# Mutating a nanobody against a bacterial VOC family protein

The target was a bacterial protein of the VOC (vicinal oxygen chelate) family, and the sequence used may be just one domain of it. The site spanned a helix and the neighboring loop and strands, with hydrophobic side chains lying among charged and polar ones.

Target sequence: MIINFEPGETNILCTRLDKSLHFYRDILNFQFVEEEEGAVRLKCGDGYYLLLPFAQSQSSADGYLSVATFSIDLLVNDLEAVVSYFKENDVVFAEDWEAGKPNFVIRDPDGLFIEVVGKGSSSA

Starting nanobody (VHH): QVQLQESGGGLVQAGGSLRLSCAASGTTISKNYVGWYRQAPGKERELVASINANGATNYADSVKGRFTISRDNAKNTVYLQMNSLKPEDTAVYYCAVNDFTDYEENYLKTYWGQGTQVTVSS

All structures and changes in binding described here were computed, and none was measured. Numbering runs sequentially along each chain, without an antibody numbering scheme.

In the starting model, the nanobody's CDR1 lay against target Arg25 and Phe32, CDR2 ran along Arg25 to Asn29, and CDR3 covered the area around Leu17 and Leu21. Each variant was built from the reference, meaning the best design up to that point, and compared with it.

## Phe100→Thr/Thr110→Tyr

Phe100→Thr/Thr110→Tyr was predicted to impair binding severely. In the reference's CDR3, Phe100 packed against target Leu17, Asp18 and Leu21, and Thr110 hydrogen-bonded to target Glu35. The variant had no reliable bound pose, so its contacts could not be read. Threonine likely covered less of the leucines, and tyrosine would hold its hydroxyl much farther out than Thr110 did.

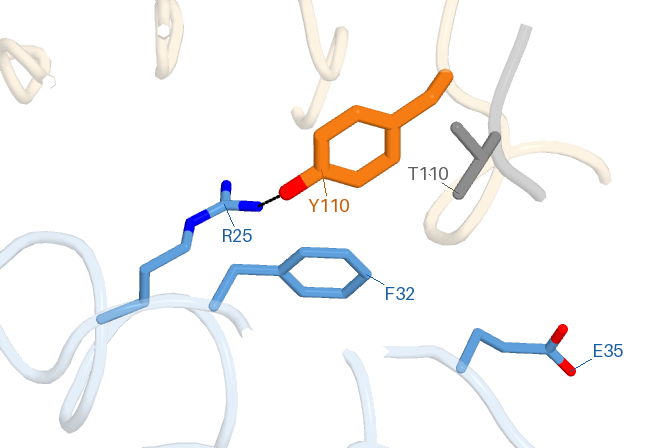
Thr110→Tyr near target Arg25, Phe32 and Glu35, with the old side chain in gray, the new one in orange and target residues in blue. Dashes in these pictures mark polar contacts in a single prediction; the text counts only contacts that most of the models share.

## Asn54→Trp/Phe100→Val/Asn106→Trp

Computationally, the binder carrying Asn54→Trp/Phe100→Val/Asn106→Trp bound far less favorably than the reference. Asn54 in CDR2 had hydrogen-bonded to the target's Asp26 backbone, Asn29 and Tyr85, while Asn106 in CDR3 rested on Leu17. No convincing complex emerged. The bulky tryptophans may have crowded the interface, or valine may have been too short to replace the Phe100 ring.

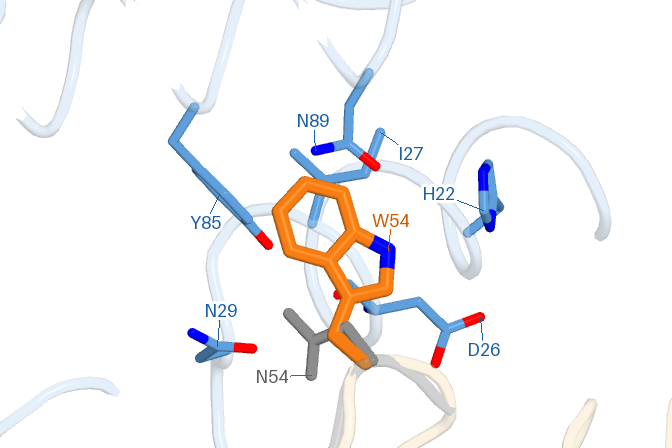
Asn54→Trp, laid onto the reference pose, near target Asp26, Asn29 and Tyr85.

## Asn98→His/Leu108→Tyr

The Asn98→His/Leu108→Tyr variant was predicted to be much the weaker binder. Both positions are in CDR3, where Asn98 had touched target Phe32 and Leu108 had sat against Leu21 and Val40. The variant's placement was uncertain, but a rigid ring with a polar tip would plausibly suit that aliphatic patch less well than leucine.

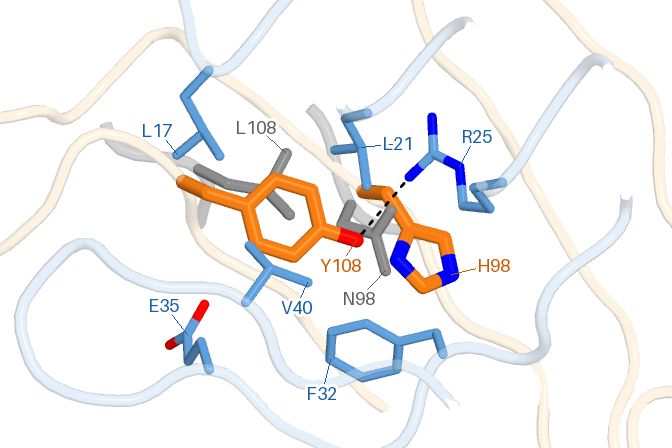
Leu108→Tyr and Asn98→His near target Leu21, Phe32 and Val40.

## Asn54→Thr/Leu108→Phe

Versus the reference, the Asn54→Thr/Leu108→Phe variant was expected to be a far weaker binder. It did not dock convincingly. Phenylalanine kept position 108 hydrophobic, so shape may have mattered against target Leu21 and Val40. However, threonine also removed the Asn54 amide, and the two effects could not be separated.

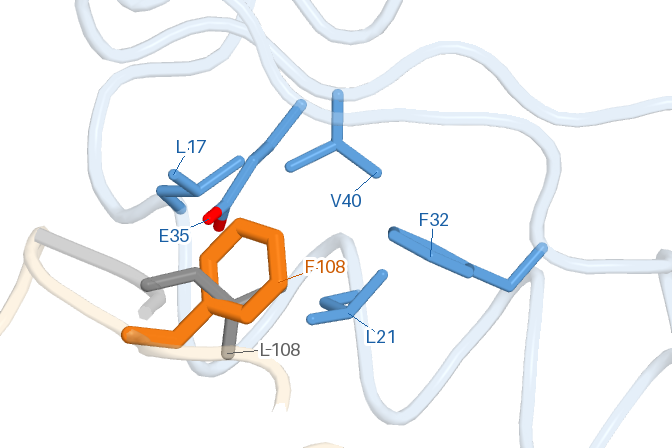
Leu108→Phe near target Leu21, Phe32 and Val40.

## Tyr33→Thr/Asn98→Tyr/Tyr107→Asn

Next came Tyr33→Thr/Asn98→Tyr/Tyr107→Asn, which was predicted to hurt binding badly. Tyr33 in CDR1 had packed against target Arg25 and Phe32, and Tyr107 in CDR3 against Gly38. No dependable pose was found. An aromatic ring makes a good partner for both arginine and phenylalanine, and a new ring at 98 may have been unable to stand in for the one lost at 33.

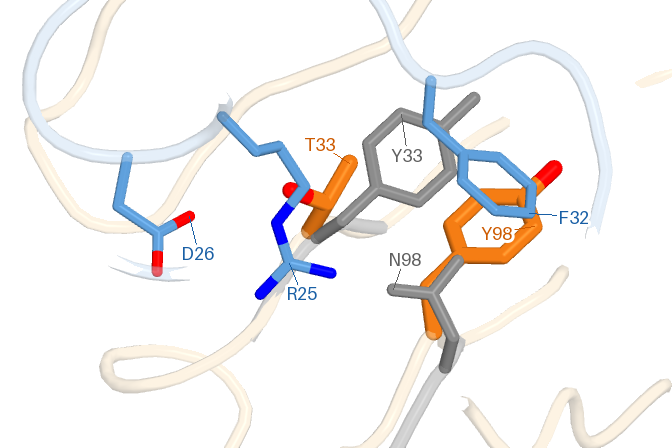
Tyr33→Thr and Asn98→Tyr, laid onto the reference pose, near target Arg25, Asp26 and Phe32.

## Tyr33→Gly/Tyr107→Val

Tyr33→Gly/Tyr107→Val was computed to impair binding. Glycine left no side chain to meet target Arg25 and Phe32, and valine shortened the residue facing Gly38. With the binding mode unresolved, nothing explained why this drop was plain while the earlier ones were large.

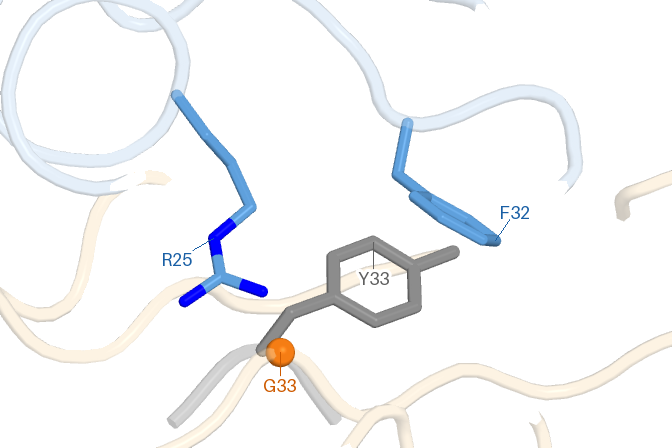
Tyr33→Gly near target Arg25 and Phe32.

## Ala53→Asp/Phe100→Arg

In the calculations, the binder carrying Ala53→Asp/Phe100→Arg compared very poorly with the reference. Ala53 in CDR2 had packed on target Asp26, so aspartate risked putting like charges together. Arginine at 100 could in principle pair with target Asp18, but it would also bring a charge onto Leu17 and Leu21. There was no trustworthy pose to test either idea.

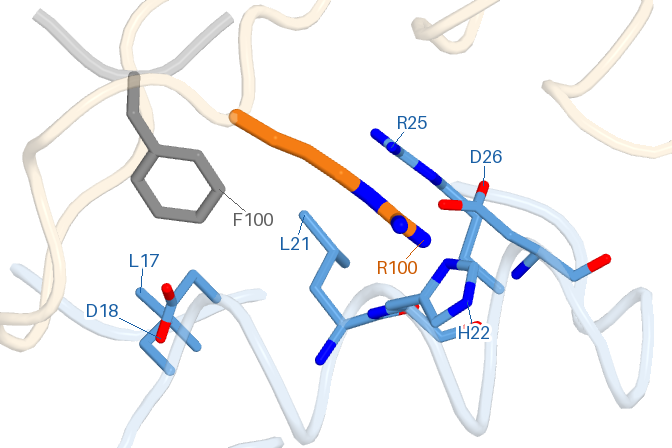
Phe100→Arg, laid onto the reference pose, near target Leu17, Asp18 and Leu21.

## Tyr33→Phe/Ala53→Glu

The Tyr33→Phe/Ala53→Glu variant came out as a much weaker predicted binder. Its position on the target was unclear. Phenylalanine preserved the ring facing target Arg25 and Phe32, which made another acid beside Asp26 the more obvious suspect, though the lost hydroxyl could also have mattered.

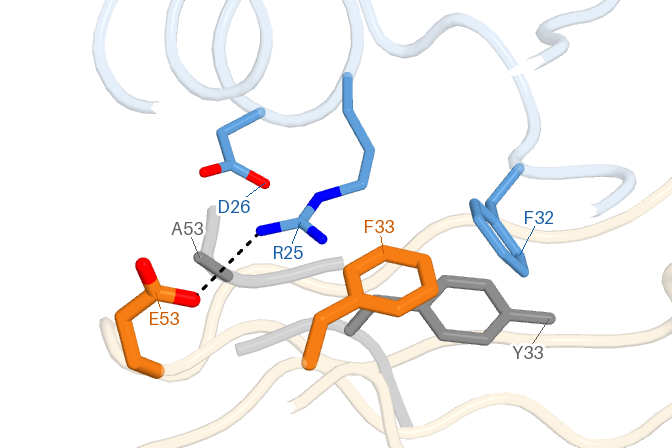
Tyr33→Phe and Ala53→Glu near target Arg25, Asp26 and Phe32.

## Asn98→Gln/Phe100→Met/Asn106→Ile

Against the reference, the Asn98→Gln/Phe100→Met/Asn106→Ile variant was predicted to be far weaker. Glutamine lengthened the amide facing target Phe32, while methionine and isoleucine offered nonpolar surface toward Leu17. Even so, no credible complex formed in the model, suggesting that hydrophobicity alone was not enough here.

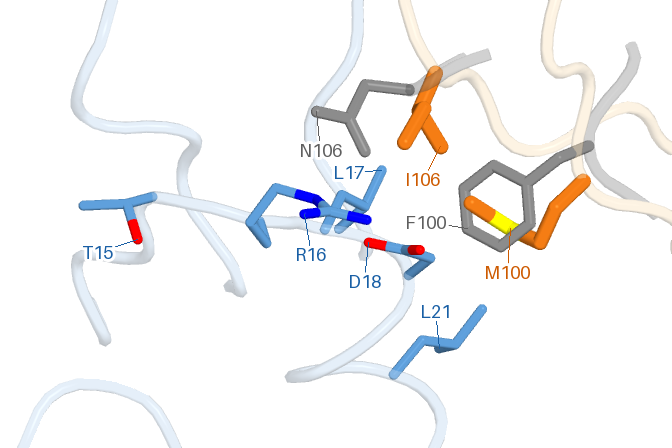
Phe100→Met and Asn106→Ile near target Leu17, Asp18 and Leu21.

## Asn52→Ser/Phe100→Tyr

Consider Asn52→Ser/Phe100→Tyr, which was expected to hurt binding greatly. Asn52 in CDR2 had hydrogen-bonded to the backbone of target Arg25. Both mutations were conservative, yet the pose became unreliable. Serine may have fallen short of that backbone, or the added hydroxyl at 100 may have fitted poorly against the target helix.

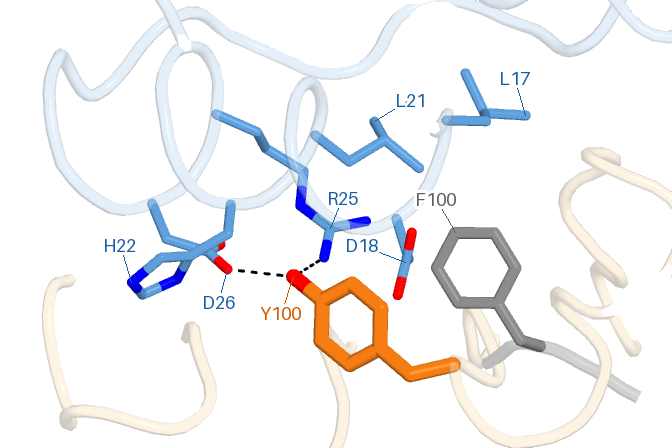
Phe100→Tyr near target Leu17, Asp18 and Leu21.

## Asn52→Glu/Asn106→Leu/Leu108→Tyr

Asn52→Glu/Asn106→Leu/Leu108→Tyr sharply weakened the predicted binding. The model could not place this variant with confidence. Unlike asparagine, a charged glutamate cannot donate a hydrogen bond to a backbone carbonyl, and it would lie near target Asp26. Tyrosine again replaced the leucine facing Leu21 and Val40, so any benefit from Leu106 beside target Leu17 may have been hidden.

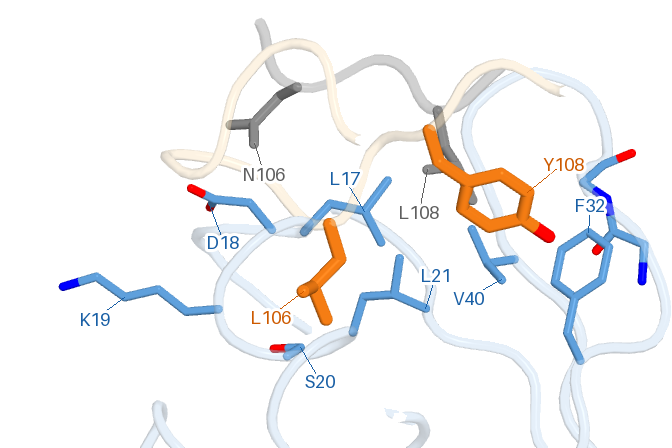
Leu108→Tyr and Asn106→Leu, laid onto the reference pose, near target Leu17, Leu21 and Val40.

## Tyr33→Trp/Asn98→Tyr/Phe100→Tyr

As modelled, the binder carrying Tyr33→Trp/Asn98→Tyr/Phe100→Tyr bound much less favorably than the reference. No clear binding mode survived. Every mutation added bulk, and since positions 33 and 98 both faced target Phe32, their larger rings may have competed for room.

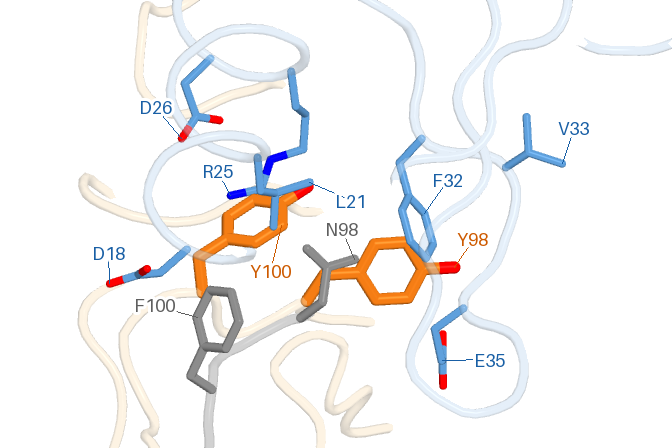
Phe100→Tyr and Asn98→Tyr, laid onto the reference pose, near target Leu21, Arg25 and Phe32.

## Ala56→Gly/Thr57→Glu

The Ala56→Gly/Thr57→Glu variant was predicted to be the stronger binder by a wide margin, and it became the reference. In CDR2, Ala56 had packed on target Asn29, whereas Gly56 only grazed it. Thr57 had made no consistent contact, but Glu57 hydrogen-bonded to Asn29 through its own backbone.

The neighbors shifted too. Binder Asn52 gained packing on target Asp26 and a hydrogen bond to its backbone, and framework Leu47 came against target Gln31. Binder Asn54 gave up its bonds to the Asp26 backbone and Asn29. Glycine may have let the loop settle differently, but neither mutation was tested alone, and the contacts showed no role for the glutamate's charge.

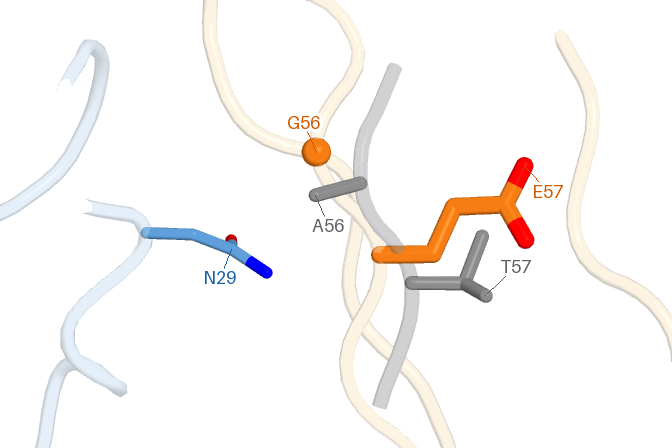
Ala56→Gly and Thr57→Glu beside target Asn29.

## Asn98→Gln/Asn106→Pro

Versus the new reference, the Asn98→Gln/Asn106→Pro variant was expected to be about an equally good binder, and it was not carried forward. In this reference, Asn98 hydrogen-bonded to target Arg25 as well as packing on Phe32. Gln98 did both, presumably because it kept the amide.

Pro106 lost the contact with target Leu17 and merely brushed Asp18. Binder Ala53 lost a backbone hydrogen bond to Asp26, and Leu108 lost its packing on Val40, with no evident net cost.

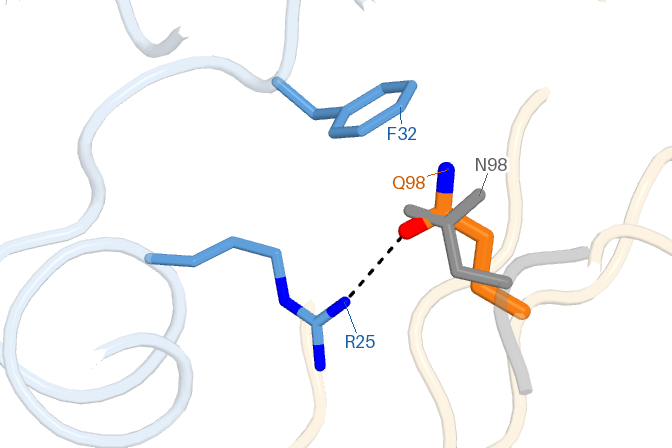
Asn98→Gln near target Arg25 and Phe32.

## Tyr33→Arg/Asn52→Ala/Leu108→Asn

Then there was Tyr33→Arg/Asn52→Ala/Leu108→Asn, predicted to hurt binding severely. Asn52 now hydrogen-bonded to target Asn29 and to the Arg25 and Asp26 backbone, which alanine's side chain cannot do. Arginine at 33 would face target Arg25, and asparagine at 108 would put a polar group on Leu21 and Val40. Any of these could explain why no reliable pose remained.

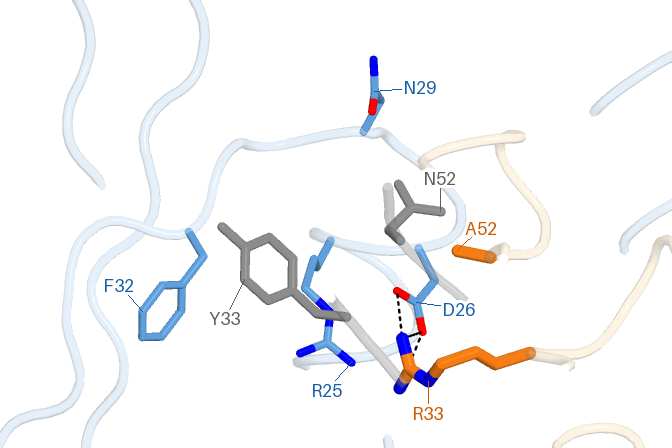
Asn52→Ala and Tyr33→Arg near target Arg25, Asp26, Asn29 and Phe32.

## Asn54→Ile/Asn106→Pro/Tyr107→Lys

Asn54→Ile/Asn106→Pro/Tyr107→Lys was predicted to improve binding, and this variant became the reference. Asn54 had been packing on target Asp26 and hydrogen-bonding to Tyr85 and Asn89. Ile54 dropped those bonds, kept the Asp26 contact and added packing on Ile27.

In CDR3, Pro106 left target Leu17 and found no lasting partner. Tyr107 had already lost steady contact, and Lys107 only skimmed Gly38. The nonpolar contact with Ile27 was a plausible source of the gain, but it was not isolated. The earlier tryptophan and threonine at 54 had come with other mutations and a different CDR2, so they were no direct comparison.

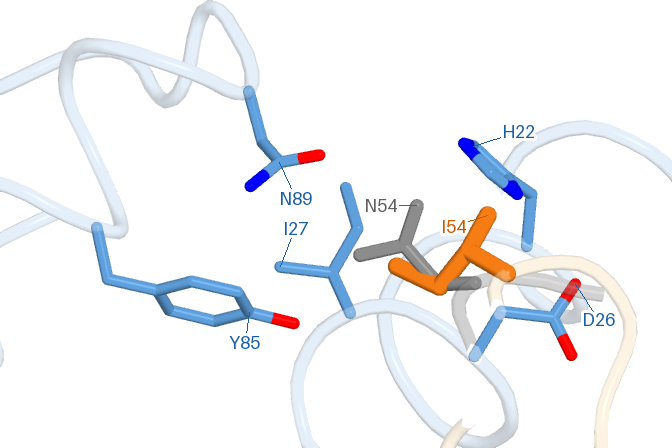
Asn54→Ile near target Asp26, Ile27, Tyr85 and Asn89.

## Phe100→Ser/Thr110→Arg

Computationally, the binder carrying Phe100→Ser/Thr110→Arg bound far worse than the reference. Serine removed the ring that covered target Leu17, Asp18 and Leu21. Arginine might have paired with target Glu35, but may have been too long for the space Thr110 occupied. The variant gave no dependable pose in which to check.

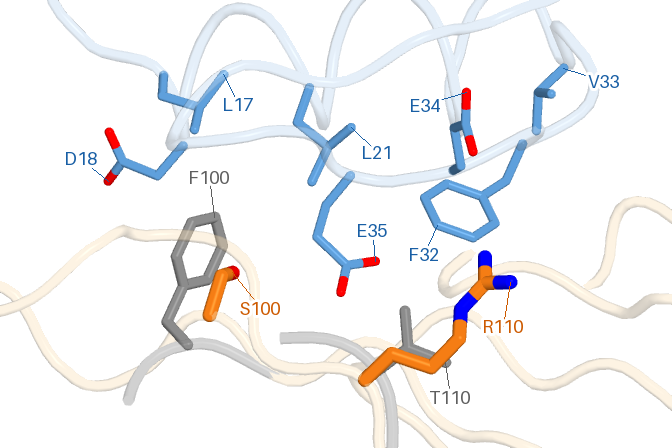
Phe100→Ser and Thr110→Arg, laid onto the reference pose, near target Leu17, Leu21 and Glu35.

## The final design

The best design combined Ala56→Gly/Thr57→Glu with Asn54→Ile/Asn106→Pro/Tyr107→Lys. It was predicted to bind far better than the starting nanobody, although confidence in its modelled interface was only moderate.

Final sequence: QVQLQESGGGLVQAGGSLRLSCAASGTTISKNYVGWYRQAPGKERELVASINAIGGENYADSVKGRFTISRDNAKNTVYLQMNSLKPEDTAVYYCAVNDFTDYEEPKLKTYWGQGTQVTVSS

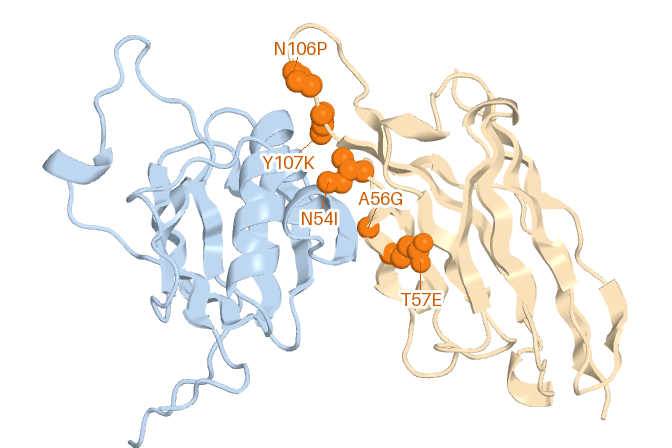
The whole final complex, with the target in pale blue, the binder in pale orange and the side chains that differ from the start as orange spheres.

## What this target wants from a binder

The predictions favored keeping the central packing residues: binder Phe100 on target Leu17, Asp18 and Leu21, Leu108 against Leu21 and Val40, and Tyr33 against Arg25 and Phe32. They also favored a small hydroxyl at 110 for target Glu35 and an amide at 98 for Arg25 and Phe32, where glutamine appeared tolerable. Every variant that changed 33, 100, 108 or 110 fared worse, though always with other mutations present.

Both predicted gains involved CDR2. In the final model, binder Asn52 hydrogen-bonded to the target's Arg25 and Asp26 backbone, and the Ala53 backbone bonded to Asp26. Target Asn29 was held by Asn52, Asn58 and the Glu57 backbone, next to a glycine at 56. Aliphatic side chains flanked this polar network, with Ile54 reaching target Ile27 and Leu47 resting on Gln31. Positions 106 and 107 made little contact and accepted proline and lysine.

The predictions argued against acids at 52 or 53 near target Asp26, against rings at 98, against aromatic or polar replacements for Leu108, and against even close substitutes for Phe100.